Fitting a small helical binder to a DNA-packaging protein

The target was a DNA-packaging protein from Bacillota. Its site was mostly helical, with small and nonpolar side chains amid charged ones. The starting design, an 87-residue minibinder, faced it with its first and third helices.

Target: MMLELVRKALRVDGPDHDEEIQGLIAAARADLALSGVALEKAQSDDDPLIERAIITYCRAEFDYADQATDKLRQSYEMLKRHLTLSEEYRGGSS

Starting design: DKKKRKKRRKRLKKILKVLEKILKKAKKLAKELGEDTDSVEEIDRKVEEIFRKYDEDEGNQDEIFEEIYKLLVKLLKLLIRLKKKKQ

Computed backbone of the complex, before any changes:
Amino acid sequence: MMLELVRKALRVDGPDHDEEIQGLIAAARADLALSGVALEKAQSDDDPLIERAIITYCRAEFDYADQATDKLRQSYEMLKRHLTLSEEYRGGSS
Amino acid sequence: DKKKRKKRRKRLKKILKVLEKILKKAKKLAKELGEDTDSVEEIDRKVEEIFRKYDEDEGNQDEIFEEIYKLLVKLLKLLIRLKKKKQ
């Protein structure tokens, strides 16, 4: 499910980049959890804000985003900050 | 095809940098908690082996990507364990 959403966002057809995409998804979830997002939320497959955060991260780190990379990274950081300040998404330890 | 291999090698380098960044944060958390670092050291050793394979342009790139994915998942599981222990 998350893999298919990210494939679509990156405009990638088929499984040729699945290893990289799955690795980037795992990296995004880890970064969210390390930053203070609740572990349960960081592992979610059906939370729209978590989906957007993961997609933005993958777009920033995937090979095709050279010049847009800084803006995508900034967007990810802003969304991550919002999640860490939200009581719904914030983990108990920071 | 040499062009495809070179392009995938650049992508591999990017994901390796991501792996290294997350590992560094996990090491910091483990040290702050005073936790046993055996799992972190095992992951660190595997990451060093992957960097060596990358530097030598050795081995199957698909297998190296799969190893990196497995390590990212292991790191995520380690982070979950460490954060639960802190609670």

All structures and outcomes here were computed rather than measured. Each step changed the reference, meaning the best binder so far.

The first step was Val18→Arg/Phe65→Glu/Leu72→Tyr/Leu76→Ile. Val18 had grazed the target's Ala27 and Tyr57, Phe65 its Glu20, Leu72 had rested on its Gly23 and Ala27, and Leu76 on its Arg29 and Ala30. Next to the reference, the variant was predicted to bind far worse. It had no reliable placement; new charges and bulk may have disrupted a close fit.

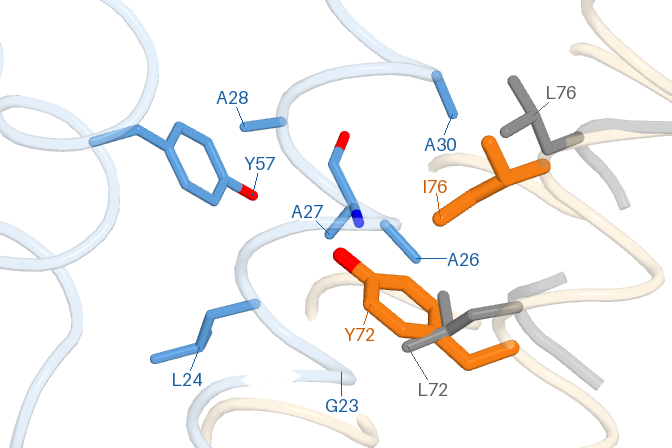
Leu76→Ile and Leu72→Tyr overlaid on the earlier pose near target Gly23, Ala27 and Ala30, with old side chains gray, new ones orange and target residues blue. Dashes in these pictures mark polar contacts in a single prediction; the description keeps to bonds found in a majority of the models.

Next came Lys7→Arg/Lys25→Arg/Leu29→Met/Leu78→Tyr. Lys7 had brushed the target's Asp63 and Tyr64, and Lys25 had paired with its Asp31 and touched its Leu34; neither leucine made steady contact. The variant's modelled binding far outperformed the reference, which it replaced. The binder shifted, and Arg25 hydrogen-bonded to the backbone of target Ala33 and Leu34, while Arg11 reached that of target Glu61. Arginine's several hydrogen-bond donors suit backbone carbonyls, making Arg25 a plausible but unisolated contributor.

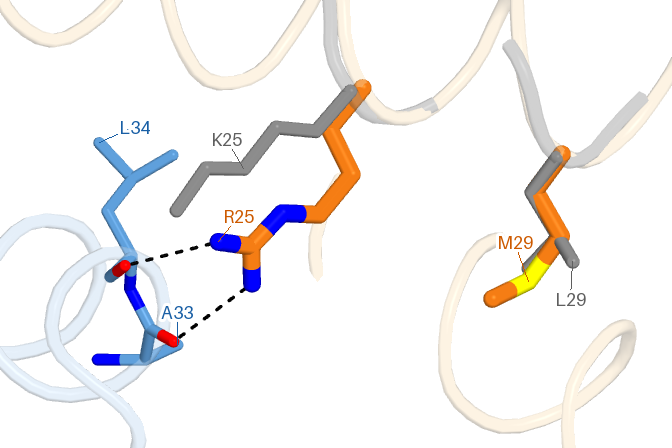
Lys25→Arg and Leu29→Met near target Ala33 and Leu34, overlaid in the new pose.

Arg25→Lys/Leu72→Asn/Lys77→Arg altered that arginine, a leucine now on target Ala26 and Ala27, and a lysine skimming target Gln43. This binder was expected to stick less well than the reference. Lys25 lacked the backbone bonds and polar Asn72 lost target Ala27; either could explain the drop.

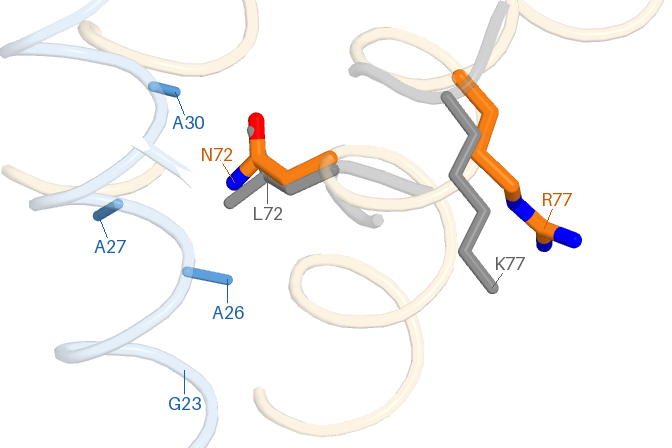
Leu72→Asn and Lys77→Arg with target Ala26 and Ala27.

In Glu66→Tyr/Tyr69→Thr/Leu72→Ala/Leu76→Phe, the old residues had lain by the target's Glu19, its Gln22, its Ala26 and Ala27, and its Arg29, Ala30 and Gln43, respectively. The variant lost much of its predicted affinity. No convincing complex emerged, leaving the cause unclear, though alanine offers far less packing surface than leucine.

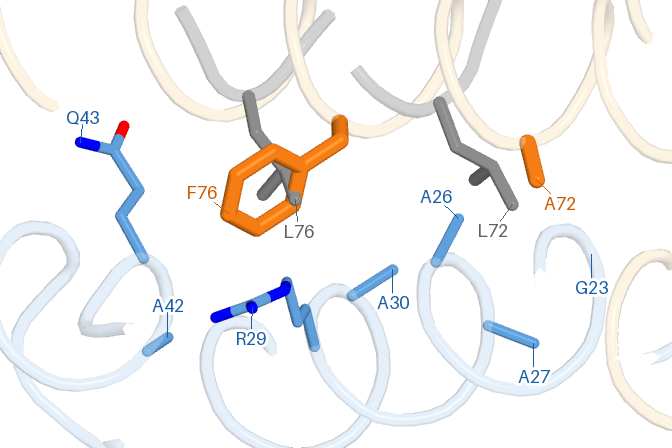
Leu76→Phe and Leu72→Ala near target Ala26, Ala27 and Ala30.

Lys21→Pro/Leu76→Gly/Leu79→Met/Lys83→His again replaced Leu76. Lys21 had touched target Leu34, Leu79 and Lys83 had met target Leu39, and Lys83 had also paired with target Glu40. Computed binding worsened sharply. The model could not place the binder with confidence, perhaps because proline and glycine destabilize helices.

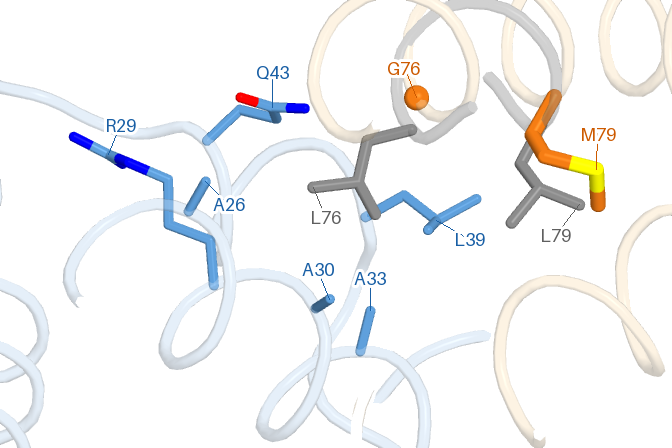
Leu76→Gly and Leu79→Met overlaid on the earlier pose near target Ala30 and Leu39.

The following step was Arg11→Lys/Leu72→Val. Arg11 had formed a salt bridge with the target's Glu20 and hydrogen bonds to the backbone of its Glu61 and Phe62; Leu72 had covered its Ala26 and Ala27. Per the model, binding moved steeply downward. Val72 kept those alanine contacts, but Lys11 only grazed target Gln43, and other first-helix contacts vanished. Positive charge alone seemed insufficient at position 11.

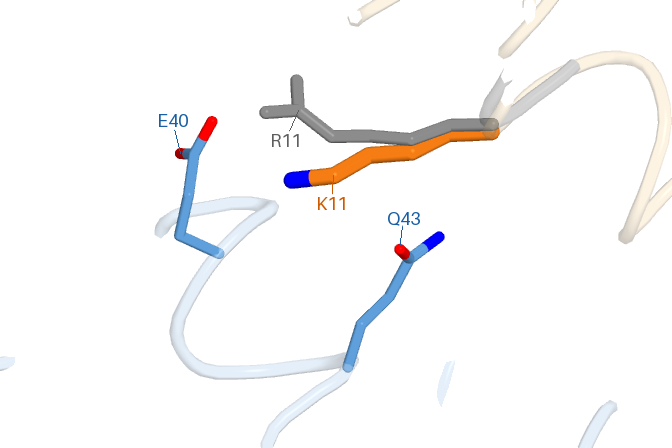
Arg11→Lys near target Glu40 and Gln43, overlaid in the new pose.

Val18→His/Tyr69→Glu/Ile80→Phe replaced residues resting on the target's Ala27 and Ala30, its Gln22, and its Leu39, respectively. Beside the reference, the variant was predicted to bind much worse. His18 hydrogen-bonded to target Tyr57 and Glu61, but the binder shifted and Arg11 and Lys14 lost their bonds to that glutamate. The new bonds may have displaced better ones.

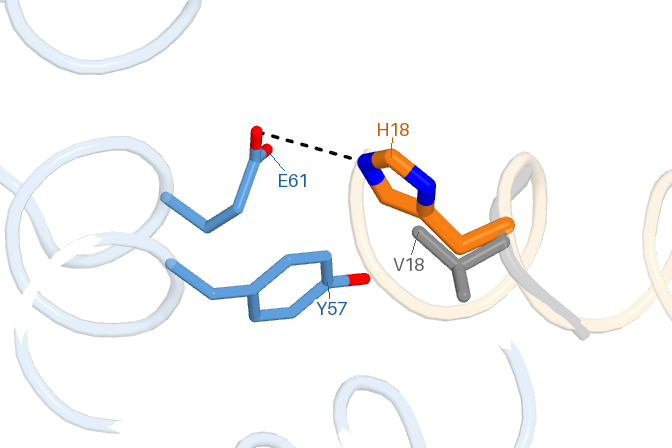
Val18→His with target Tyr57 and Glu61, overlaid in the new pose.

Then came Ile15→Tyr/Lys21→Ile/Arg25→Lys/Leu76→Thr. Ile15 had sat on the target's Gly23 and Ala27, Lys21 and Arg25 by its Leu34, and Leu76 by its Ala30. The variant's computed binding fell far short of the reference. Its position was uncertain; tyrosine may have been too bulky for the close approach to the glycine.

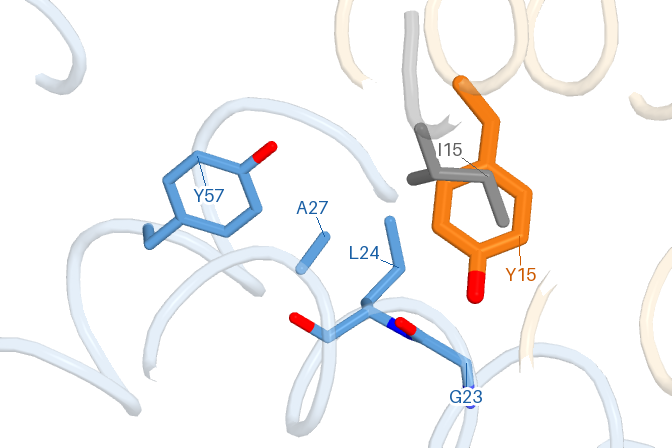
Ile15→Tyr near target Gly23, Leu24 and Ala27.

Asp62→Arg/Leu76→His swapped an aspartate close to the like-charged target Glu19, and the leucine on target Arg29, Ala30 and Gln43. This binder was expected to stick far less well. No dependable arrangement appeared. Any relief of repulsion may have been outweighed by putting polar histidine against a largely nonpolar patch.

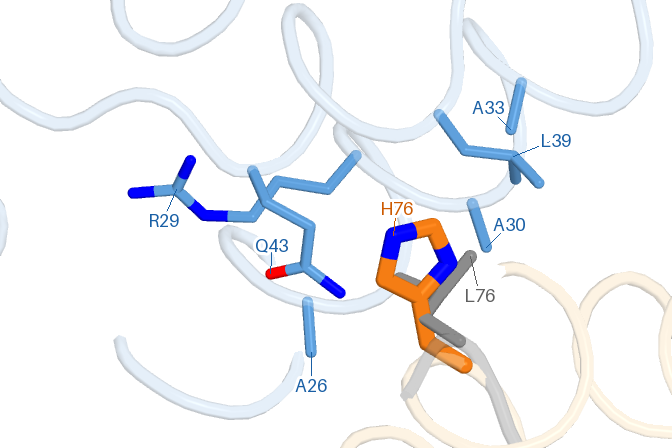
Leu76→His overlaid on the earlier pose near target Arg29, Ala30 and Leu39.

Before Lys14→Gly/Leu72→Glu, Lys14 had paired with target Glu61, near target Arg73, and Leu72 had lain on target Ala26 and Ala27. The variant lost substantial predicted affinity. The binder shifted, the salt bridge disappeared and Glu72 met target Gly23, a surface that probably offered its charge little compensation.

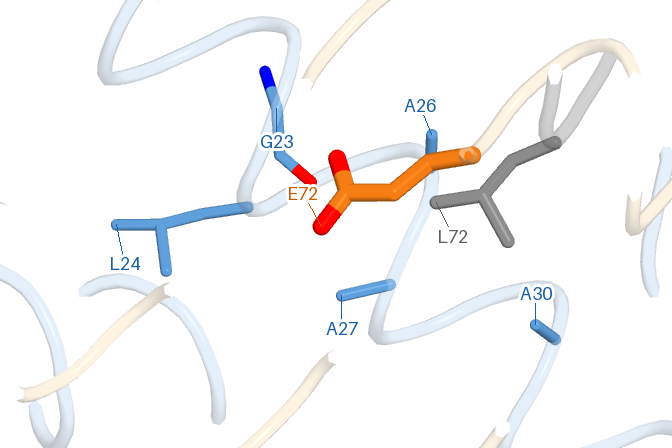
Leu72→Glu near target Gly23, Ala26 and Ala27.

Ile22→Met/Asp44→Lys changed a residue touching target Leu34 and a second-helix residue with no steady contact. Modelled binding improved, and the variant became the reference. Met22 reached target Ala30 as well as Leu34, although Leu76 let go of target Arg29 and Ala30. Methionine's flexible reach was the likelier cause, since Lys44 stayed out of contact.

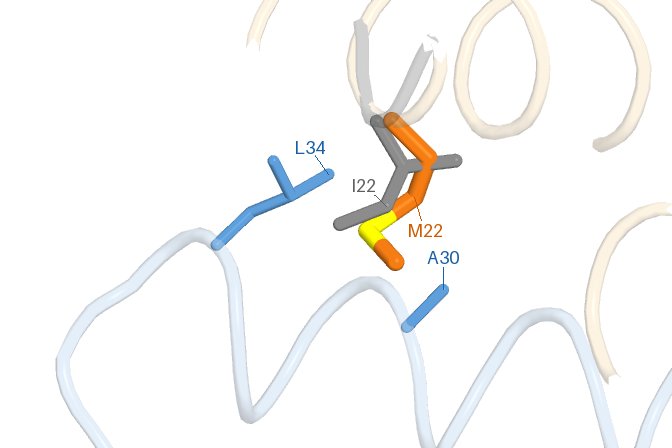
Ile22→Met with target Ala30 and Leu34.

Tyr69→Glu/Leu72→Thr replaced the tyrosine on target Gln22 and the leucine on target Ala26 and Ala27. According to the model, binding moved far downward. Glu69 lay across the target's Gln22, Gly23 and Ala26, while Thr72 kept only its Ala26. Polar groups probably suited this stretch poorly.

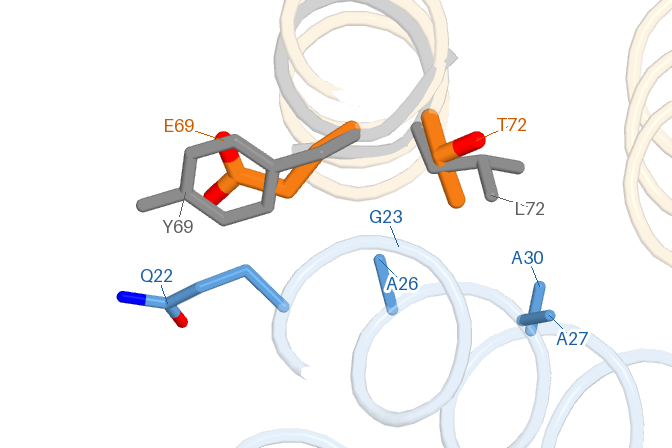
Tyr69→Glu and Leu72→Thr near target Gln22, Gly23 and Ala26.

In Lys10→Tyr/Glu66→Arg/Leu72→Lys/Ile80→Arg, Lys10 had lacked a steady partner, Glu66 had neighbored the target's Glu19, Leu72 its Ala26 and Ala27, and Ile80 its Leu39 and Gln43. Against the reference, the variant was predicted to bind far worse. It docked differently, with Lys72 pairing with target Glu61 and the other new residues unengaged. Charging the nonpolar face likely undid the original fit.

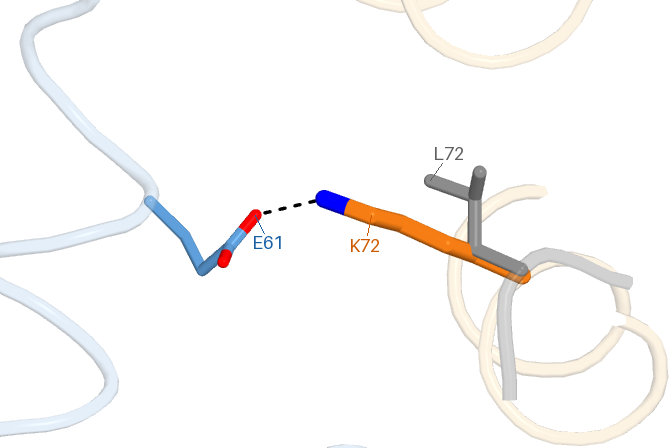
Leu72→Lys with target Glu61, overlaid in the new pose.

Lys14→Asp/Ile15→Asp/Lys21→Ile/Leu76→Phe altered residues that had met the target's Glu61, its Gly23 and Ala27, its Leu34, and its Gln43, respectively. The variant's modelled binding badly underperformed the reference. The binder took another orientation, with Phe76 against target Leu24, Ala27, Tyr57 and Glu61. The aspartates may have been repelled by the acidic end of the site.

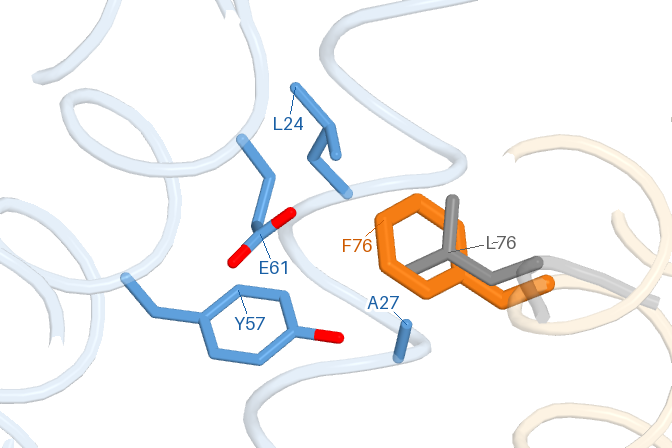
Leu76→Phe with target Leu24, Ala27, Tyr57 and Glu61, overlaid in the new pose.

Arg7→Ala/Arg8→Tyr removed one arginine without steady contact and another paired with target Glu20. This binder was expected to stick much less well. Ala7 touched target Tyr64, but Tyr8 found no lasting partner, suggesting that the lost salt bridge or positive charge mattered.

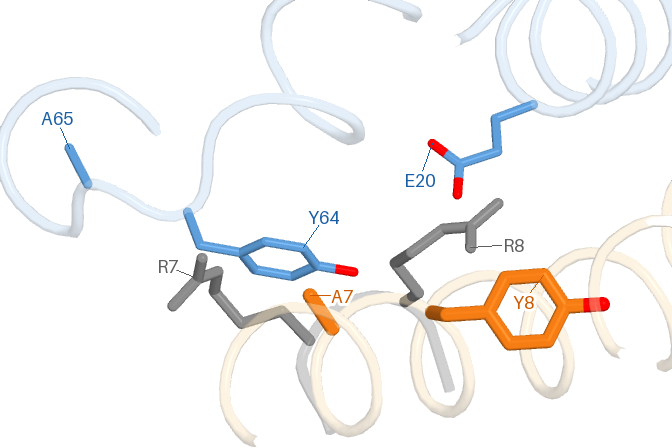
Arg7→Ala and Arg8→Tyr near target Glu20 and Tyr64.

Before Val18→Leu/Tyr69→Val/Leu76→Phe, Val18 had touched the target's Ala27 and Ala30, Tyr69 its Gln22, and Leu76 only its Gln43. The variant gained predicted affinity and became the reference. Leu18 met target Ala27 and Asp31, Val69 stayed on target Gln22, and Phe76 spread over target Arg29, Ala30, Ala33, Leu39, Ala42 and Gln43. The ring plausibly filled this patch better, but it had also appeared in two much poorer variants, so any benefit depended on the accompanying changes.

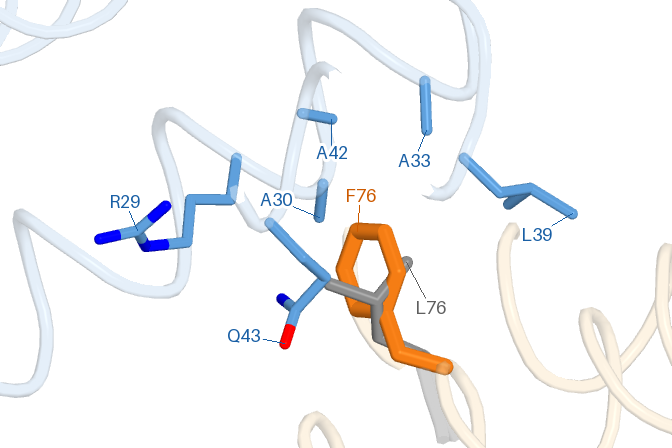
Leu76→Phe among target Arg29, Ala30, Ala33, Leu39, Ala42 and Gln43.

In Ile15→Pro/Phe65→Tyr/Leu72→Glu/Lys83→Leu, Ile15 had covered the target's Gly23, Leu24 and Ala27, Phe65 its Glu19 and Glu20, and Leu72 its Ala26, while Lys83 had paired with its Glu40. Computed binding worsened greatly. No trustworthy pose remained, possibly reflecting a kinked helix, a buried charge or the missing salt bridge.

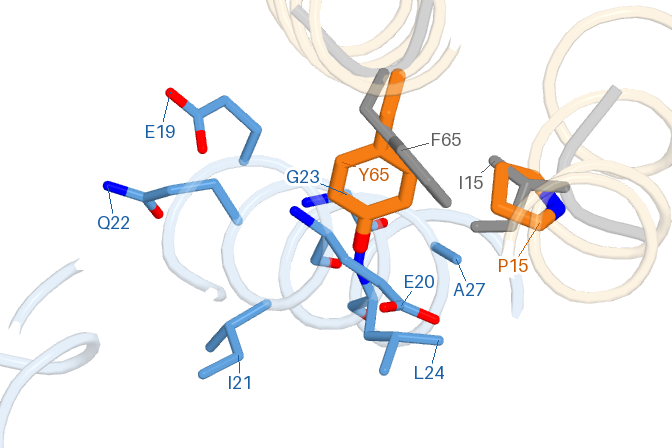
Phe65→Tyr and Ile15→Pro overlaid on the earlier pose near target Glu20, Gly23 and Leu24.

The best design combined Lys7→Arg/Lys25→Arg/Leu29→Met/Leu78→Tyr, Ile22→Met/Asp44→Lys and Val18→Leu/Tyr69→Val/Leu76→Phe. It was predicted to bind far better than the start, with a confidently modelled interface.

Final design: DKKKRKRRRKRLKKILKLLEKMLKRAKKMAKELGEDTDSVEEIKRKVEEIFRKYDEDEGNQDEIFEEIVKLLVKLFKYLIRLKKKKQ

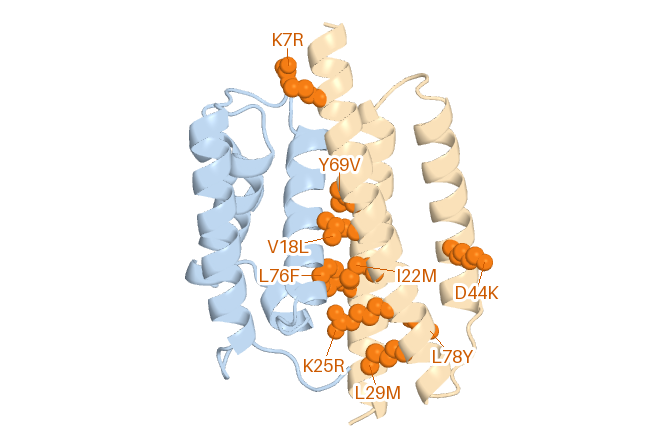
The final complex, with the target pale blue, the binder pale orange and side chains differing from the start as orange spheres.

The predictions favored a nonpolar center on the binder: Ile15, Leu18, Met22 and Leu72 over the target's Gly23, Ala26, Ala27, Ala30 and Leu34, with Phe76, Leu79 and Ile80 around its Leu39. Around this, they favored the binder's Arg8 and Arg11 facing target Glu20, Lys14 facing target Glu61, Lys83 facing target Glu40, and Arg25 bonding to the target's backbone.

They disfavored charged or polar side chains in that center, proline or glycine in the contacting helices, and loss of the first helix's arginines. Every variant that replaced the binder's Leu72 fared worse. Because changes always came in groups, these preferences remained inferences about individual positions.